Nanobody substitutions against UPF0178 protein CPR_2251

A tyrosine, set on a helix among acidic and basic side chains, is the most distinctive residue of this site on UPF0178 protein CPR_2251 from Clostridium perfringens. The binder is a 126-residue nanobody, numbered sequentially rather than by an antibody scheme. All structures here are computed, and each change is judged from its predicted interface, with nothing measured.

Target sequence: MKIIIDGDGCAGRDIIEKVGKKHSVKILIYCTINHMINSDYSEVRMVDDGFQSVDMYVANNTYENDIVITQDYGVAAMALGKGALAISPRGYIYDNDNIDRLLFERHLSQKNRRAGGKSKGNHKRNKEDDDRLYYNLEVLIEKVKAISN

Starting nanobody: EVQLVESGGGLVQPGGSLRLSCAASGRPISRYRMAWYRQAPGKGRELVAGIYITGDIKYADSVKGRFTISRDNAKNTLYLQMNSLRPEDTAVYYCAATTPPYGYNLMGDPDDYKYWGQGTLVTVSS

A model of the two together, with the target as the first chain:
Amino acid sequence: MKIIIDGDGCAGRDIIEKVGKKHSVKILIYCTINHMINSDYSEVRMVDDGFQSVDMYVANNTYENDIVITQDYGVAAMALGKGALAISPRGYIYDNDNIDRLLFERHLSQKNRRAGGKSKGNHKRNKEDDDRLYYNLEVLIEKVKAISN
Amino acid sequence: EVQLVESGGGLVQPGGSLRLSCAASGRPISRYRMAWYRQAPGKGRELVAGIYITGDIKYADSVKGRFTISRDNAKNTLYLQMNSLRPEDTAVYYCAATTPPYGYNLMGDPDDYKYWGQGTLVTVSS
């Protein structure tokens, strides 16, 4: 079991690394060469996205019972299809029941912005997001450890 | 589930101090976002101070510099040290705890806290 981070634009890496260290879980970060990521704990793999997308590297290195951190619903769906677990950088757990609703809610939010609302973009990351990621990532790790018995 | 019991309320003169305790049982408080709320007569509940699962602390502006939240994980107890008390601090004080929602639920207001104590009355009067 390992944690895989889709590393471009992934907030909350400090929380993920703290949890991974606490539970002795290996962390693998895929990022493009245009994003500088340094880590003392995680294995960072720089990829050239002109050759293959970060998504493809993540998918090809995700196995059953791995935990994928991504804000991309397509990457999350691929992880779930491989029998892996998936969680957003803001700590929302993806599953087969909620992925369609999330895609629909994103579609509605995009239409609301286009229909005349000024979008402020995604809300600024807050301490509630950190708490959610910390807690829910531990939940996922505990689930995988229970299966391994 | 966690059960919460507050203590330490009472009558105190302006400028005085009290220390509230919230003893928890059933689950370790380190697994919860915890907060002190208060409710004055005829008013809604308001946040006084909170401690996130990560350990970060937040205070209401009205209490900054006077109140200190802390937790003792070994004793499974949340504390609120209240100094320089004022008549407007008179309220029932509640200990609250929650875990972040599983899935898409939003965090935010007193309605998001799942576990509450019974409250302890603090009266600041001459």

The tyrosine is target Y135, which initially meets binder I53 in CDR2 and T99 and P100 in CDR3. Binder Y52 lies across target K127, E128 and D131, while binder I53 and T54 make backbone hydrogen bonds with D131. Binder R31 and R33 in CDR1 and D56 in CDR2 form salt bridges with target E142, E128 and K127, respectively. Substitutions are always in the binder, and each design is built on and compared with the baseline, the best design so far.

1. R31W scores below the starting nanobody. The arginine pairs with target E142, a salt bridge that neutral tryptophan cannot make. Losing it may be the cost, but the new complex is too uncertain to show where the indole ring goes.

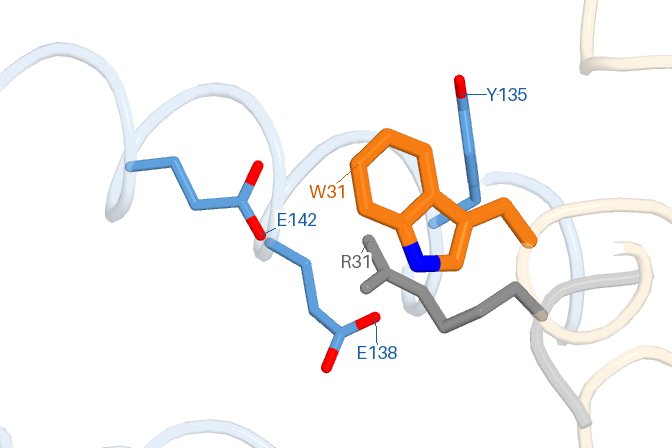
R31W near target Y135, E138 and E142, with the old side chain gray, the new one orange and target residues blue. Throughout, dashed lines are the polar contacts of just the one model drawn; the description keeps to bonds found in a majority of the models.

2. T99V+P101L+L106I+D112S is a poorer predicted binder. In the baseline, binder T99 rests against target Y135 and binder P101 grazes target R132, while the other two positions have no lasting contact. T99V and P101L add hydrophobic character to CDR3, but without a reliable binding geometry no single substitution can be blamed.

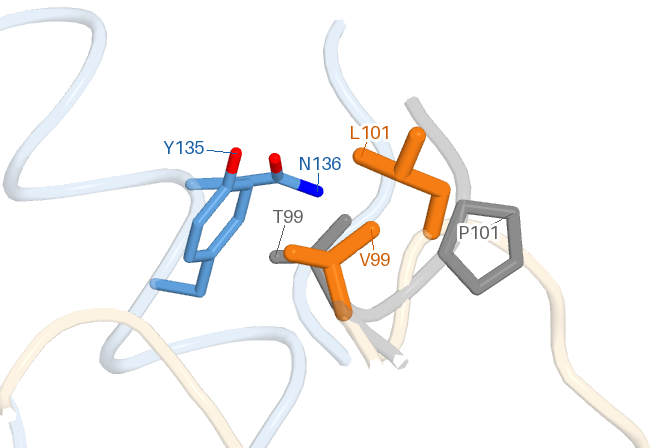
P101L and T99V beside target Y135 and N136.

3. P101E scores far above the baseline and replaces it. Where the proline only skims target R132, the glutamate lies against target Y135. The nanobody shifts, and binder N105 now contacts target E128 and hydrogen-bonds to its backbone. Removing proline's ring may let this version of CDR3 settle more favorably, so the gain need not come from the added charge.

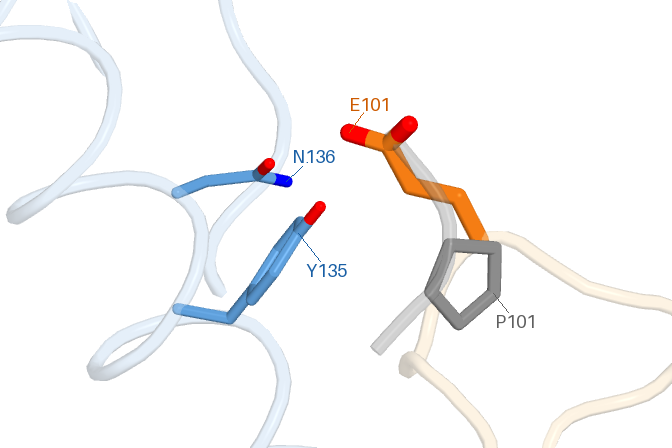
P101E with target Y135 and N136.

4. I53L+T99N+P100Y+L106P scores below the new baseline. Binder L53 keeps the isoleucine's contacts, N99 makes a backbone hydrogen bond with target Y135, and binder Y100 hydrogen-bonds to target D131 but leaves R132. Despite some gains elsewhere, binder E101 loses target Y135 and binder N105 loses its hydrogen bond. The rearranged CDR3 may give up more than it gains.

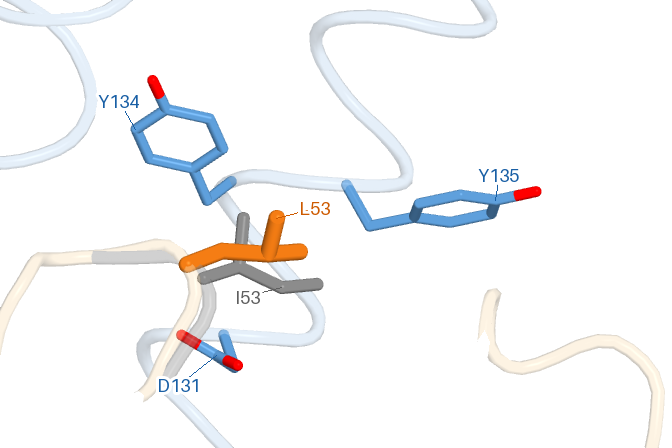
I53L among target D131, Y134 and Y135.

5. R31W+Y102D+L106R is probably a poorer predicted binder. Binder W31 exchanges the salt bridge for contact with target Y135 and E138, while positions 102 and 106 stay peripheral. The nanobody moves, separating binder P100 from target D131 and binder N105 from target E128, which may offset whatever the ring adds.

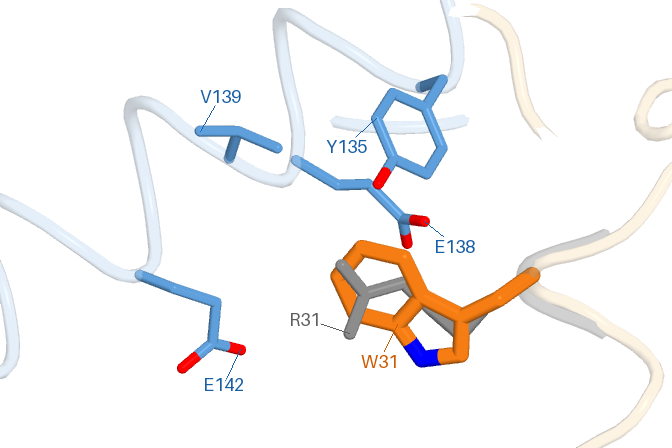
R31W alongside target Y135, E138, V139 and E142.

6. R31W+L106R+D111E probably scores below the baseline as well. The tryptophan spreads over target Y135, E138 and E142, and binder E101 gains a backbone hydrogen bond with target N136. Binder R106 and E111 add no contacts. The salt bridge to target E142 and the hold of binder N105 on target E128 again disappear, possibly tipping the balance.

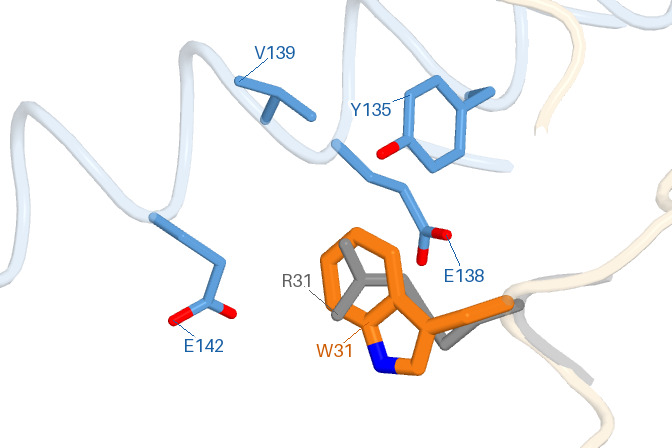
R31W and target residues Y135, E138, V139 and E142.

7. T54W+Y104N+N105Y is a far poorer predicted binder. In the baseline, binder T54 nestles among target I15, D130 and Y134, with backbone hydrogen bonds to target K18 and D131. Binder N105 engages target E128, and binder Y104 has no regular partner. The new design cannot be placed reliably, so disruption by the larger rings at 54 and 105 is only a possibility.

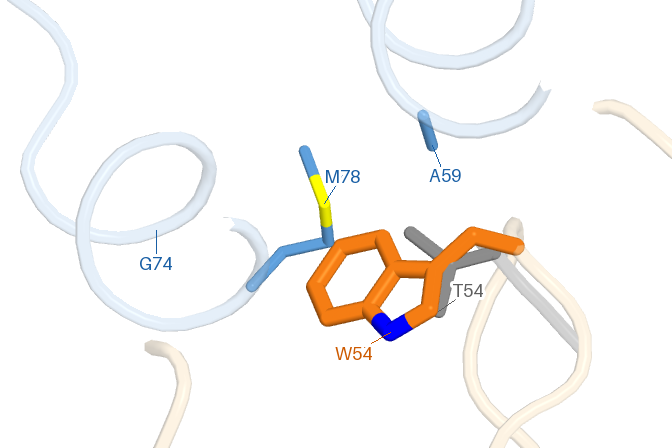
T54W with target A59, G74 and M78, the old binder superimposed on the new pose.

8. I57L+T98V+L106R+D109N scores slightly above the baseline, and all four substitutions are carried forward. Binder positions 57 and 106 brush target K127 and E128, respectively, both before and after, while 98 and 109 make no consistent contact. Binder N105 loses target E128, showing that this interaction is dispensable here. The contacts do not explain the small gain.

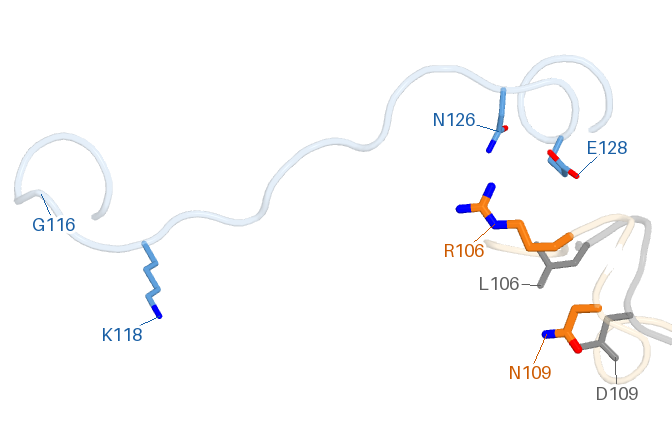
L106R and D109N with target G116, K118, N126 and E128.

9. I53R+D56Q+E101F+Y102D falls far below the baseline. Binder I53 normally fits against target D131, Y134 and Y135, and a long, charged arginine may suit that largely aromatic spot badly. The other substitutions alter residues facing target K127, Y135 and R132, however, and no dependable complex emerges to separate their effects.

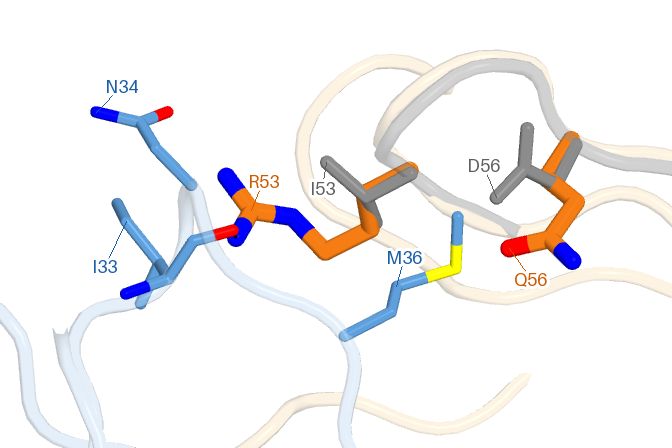
I53R and D56Q with target I33, N34 and M36, the old binder overlaid on the new pose.

10. R31W, alone on the present baseline, is a far poorer predicted binder. Here the arginine both leans on target Y135 and pairs with target E142. With tryptophan the docking becomes uncertain, as in design 1, suggesting that these two backgrounds rely on the arginine.

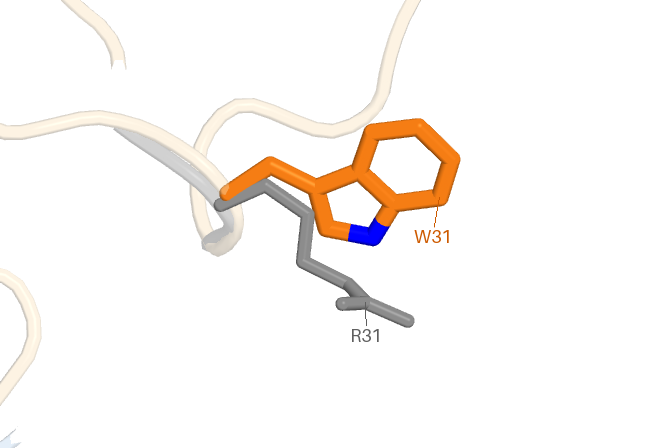
R31W, with the old binder laid over the new pose.

11. T54W+E101D+R106H scores far below the baseline. The small threonine beside target D130 and Y134 becomes the bulkiest residue, the glutamate against target Y135 is shortened, and a marginal contact with target E128 is altered. No trustworthy geometry results. As in design 7, suspicion falls on T54W, although neither design isolates it.

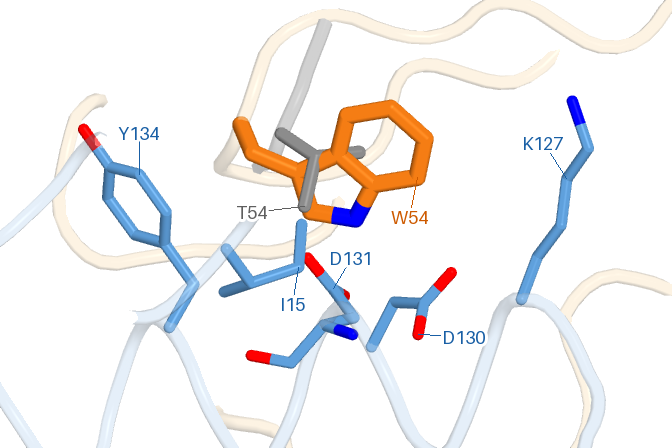
T54W among target I15, K127, D130, D131 and Y134.

12. V98T+R106L+D112S scores about level with the baseline, which stays. Binder positions 98 and 112 still lack a stable partner, and 106 still grazes target E128. Contacts gained elsewhere, including binder T54 with target I15 and binder N105 with target E128, bring no clear benefit. These peripheral positions appear tolerant.

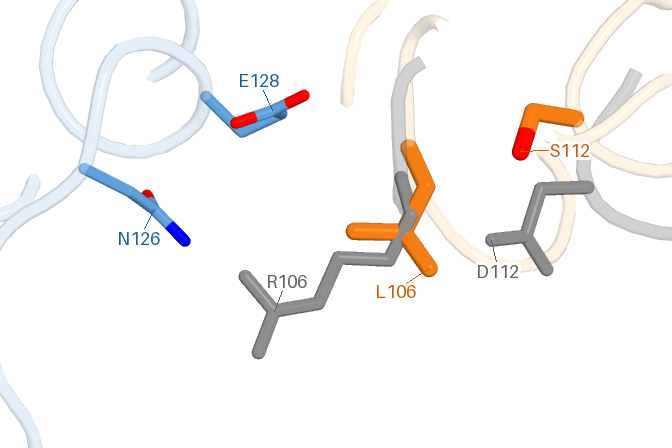
R106L and D112S with target N126 and E128.

13. E101P+R106P+G108S is about as good a predicted binder as the baseline and is not adopted. The restored proline leaves target Y135 and only skims target R132 and N136, while contacts at binder 106 and 108 are unchanged. Binder R33 moves its salt bridge from target D131 to E128, and binder D56 gains one with target K127. These may compensate; either way, the glutamate that helps in design 3 is not required in this setting.

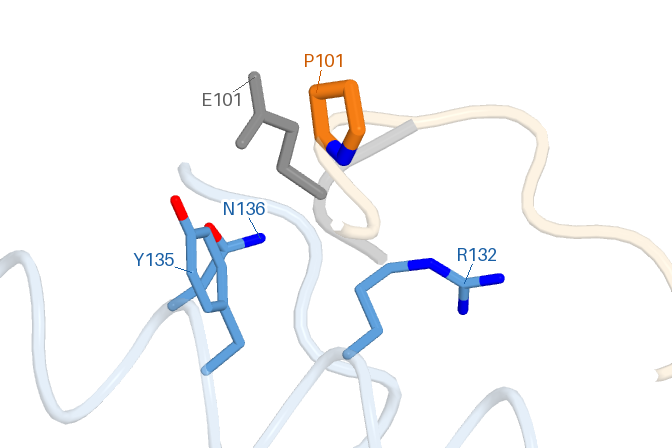
E101P near target R132, Y135 and N136.

14. I53Y+T54F+E101W scores below the baseline. Binder Y53 hydrogen-bonds to target E138, binder F54 reaches target I15 and K127, and binder W101 hydrogen-bonds to target N136. The backbone hydrogen bonds with target D131 survive, although position 53 no longer presses against it. The contacts give no clear reason for the decline: larger rings touch more of the target without improving the prediction.

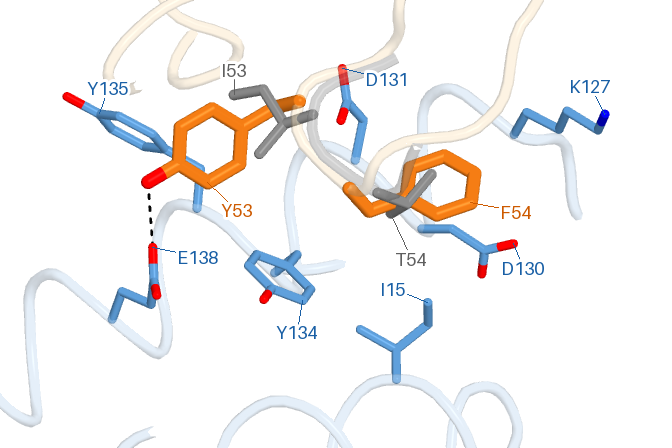
T54F and I53Y with target I15, K127, D130, D131, Y134, Y135 and E138.

15. Y52K is a far poorer predicted binder. The tyrosine covers target K127, E128 and D131 and hydrogen-bonds to E128, whereas the lysine design finds no convincing placement. A positive charge might seem suited to two acids, but lysine lacks the flat ring and hydroxyl, and it would sit near target K127. Shape seems to matter more than charge here.

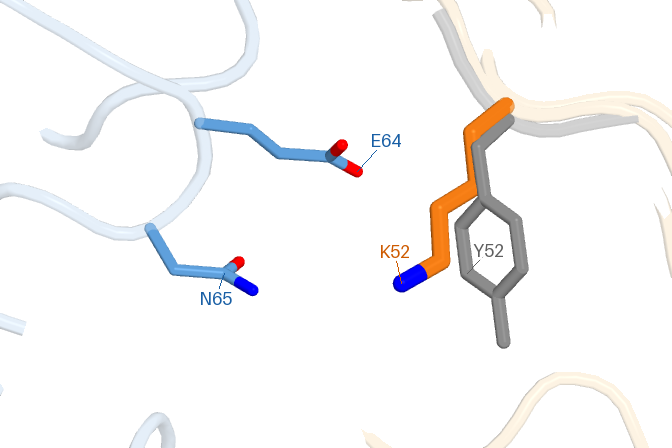
Y52K with target E64 and N65, the old binder superimposed on the new pose.

16. I53A+E101Q+Y102E lands far below the baseline. Alanine removes most of the side chain that meets target D131, Y134 and Y135, while the CDR3 substitutions change charges near target Y135 and R132. Lost hydrophobic contact at 53 is a plausible cause, but the complex is too poorly defined to confirm it.

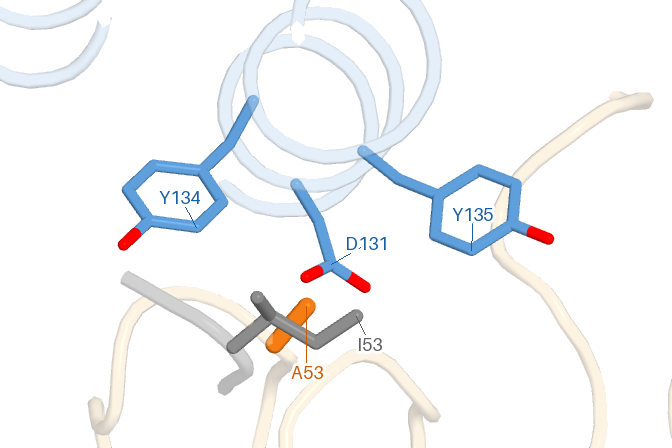
I53A beside target D131, Y134 and Y135.

17. R31W+K58E+G108S is a far better predicted binder and becomes the baseline. Binder W31 lies along target Y135, E138 and E142, offering a broad face to the tyrosine ring and the glutamate stems. Binder Y104 now contacts target E128 and hydrogen-bonds to D131, as binder R33 switches its salt bridge from target D131 to E128. Binder Y52 and M107 give up some contact with target E128. Since R31W alone scores far below the same baseline in design 10, K58E, G108S or both make the difference. Neither holds a contact with the target, so the effect is presumably indirect, perhaps through loop shape or overall charge.

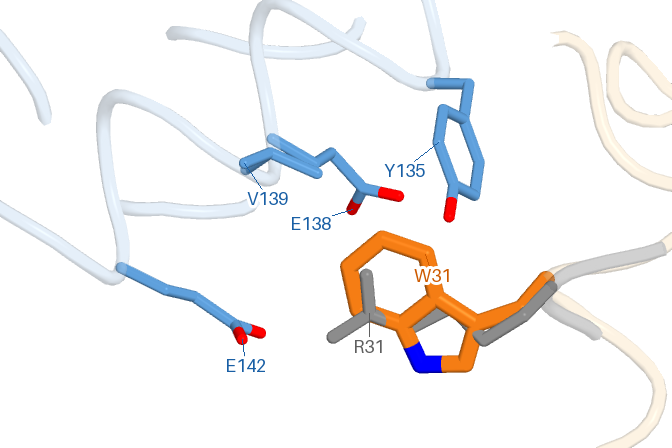
R31W shown with target Y135, E138, V139 and E142.

18. Y52K on this baseline scores far below it. The tyrosine rests on target K127 and D131 and hydrogen-bonds to target E128, and lysine again leaves the docking unresolved. The same result in two backgrounds strengthens the inference that a flexible cation cannot replace this ring.

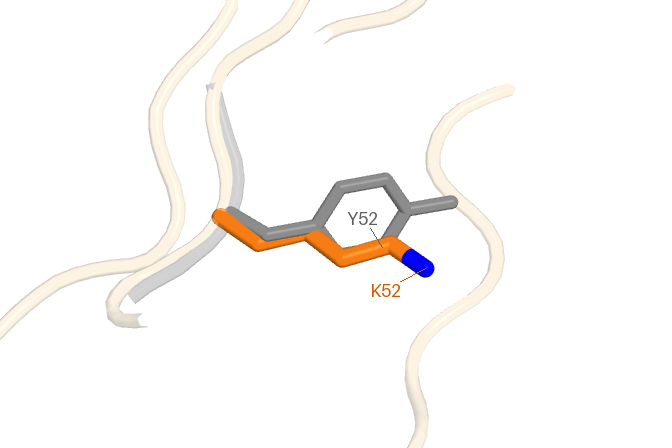
Y52K, with the old binder overlaid on the new pose.

The best overall is design 17, a far better predicted binder than the starting nanobody, with a confidently modelled interface. It carries R31W+I57L+K58E+T98V+P101E+L106R+G108S+D109N.

Final nanobody: EVQLVESGGGLVQPGGSLRLSCAASGRPISWYRMAWYRQAPGKGRELVAGIYITGDLEYADSVKGRFTISRDNAKNTLYLQMNSLRPEDTAVYYCAAVTPEYGYNRMSNPDDYKYWGQGTLVTVSS

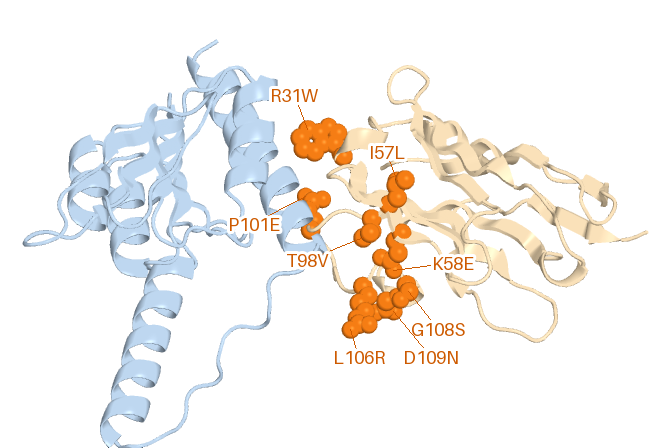
The whole final complex, with the target pale blue, the binder pale orange and side chains that differ from the start as orange spheres.

For this target, the predictions favor a binder that surrounds target Y135 and supplies polar partners to target E128 and D131. Binder W31, I53, T99, P100 and E101 enclose the tyrosine, with hydrogen bonds from binder R27 and E101. Binder R33 and Y52 meet target E128, while binder Y104 and the backbone at 53 and 54 hydrogen-bond to target D131.

In CDR2, the favored side chains are tyrosine at 52, a medium-sized branched hydrophobe at 53 and a small threonine at 54. Lysine at 52 is the clearest thing to avoid. Every design that changes 53 or 54 also scores lower, though always with other substitutions present, so adding aromatic bulk there has no support.

The other preferences depend on context. Glutamate at binder 101 brings a large predicted gain, yet proline serves about as well in a later combination. At binder 31, the predictions favor tryptophan only alongside K58E+G108S, and arginine in every other setting tried. Binder 98, 106 and 112 appear more forgiving, but residues outside the interface can still decide whether a contact substitution is favored.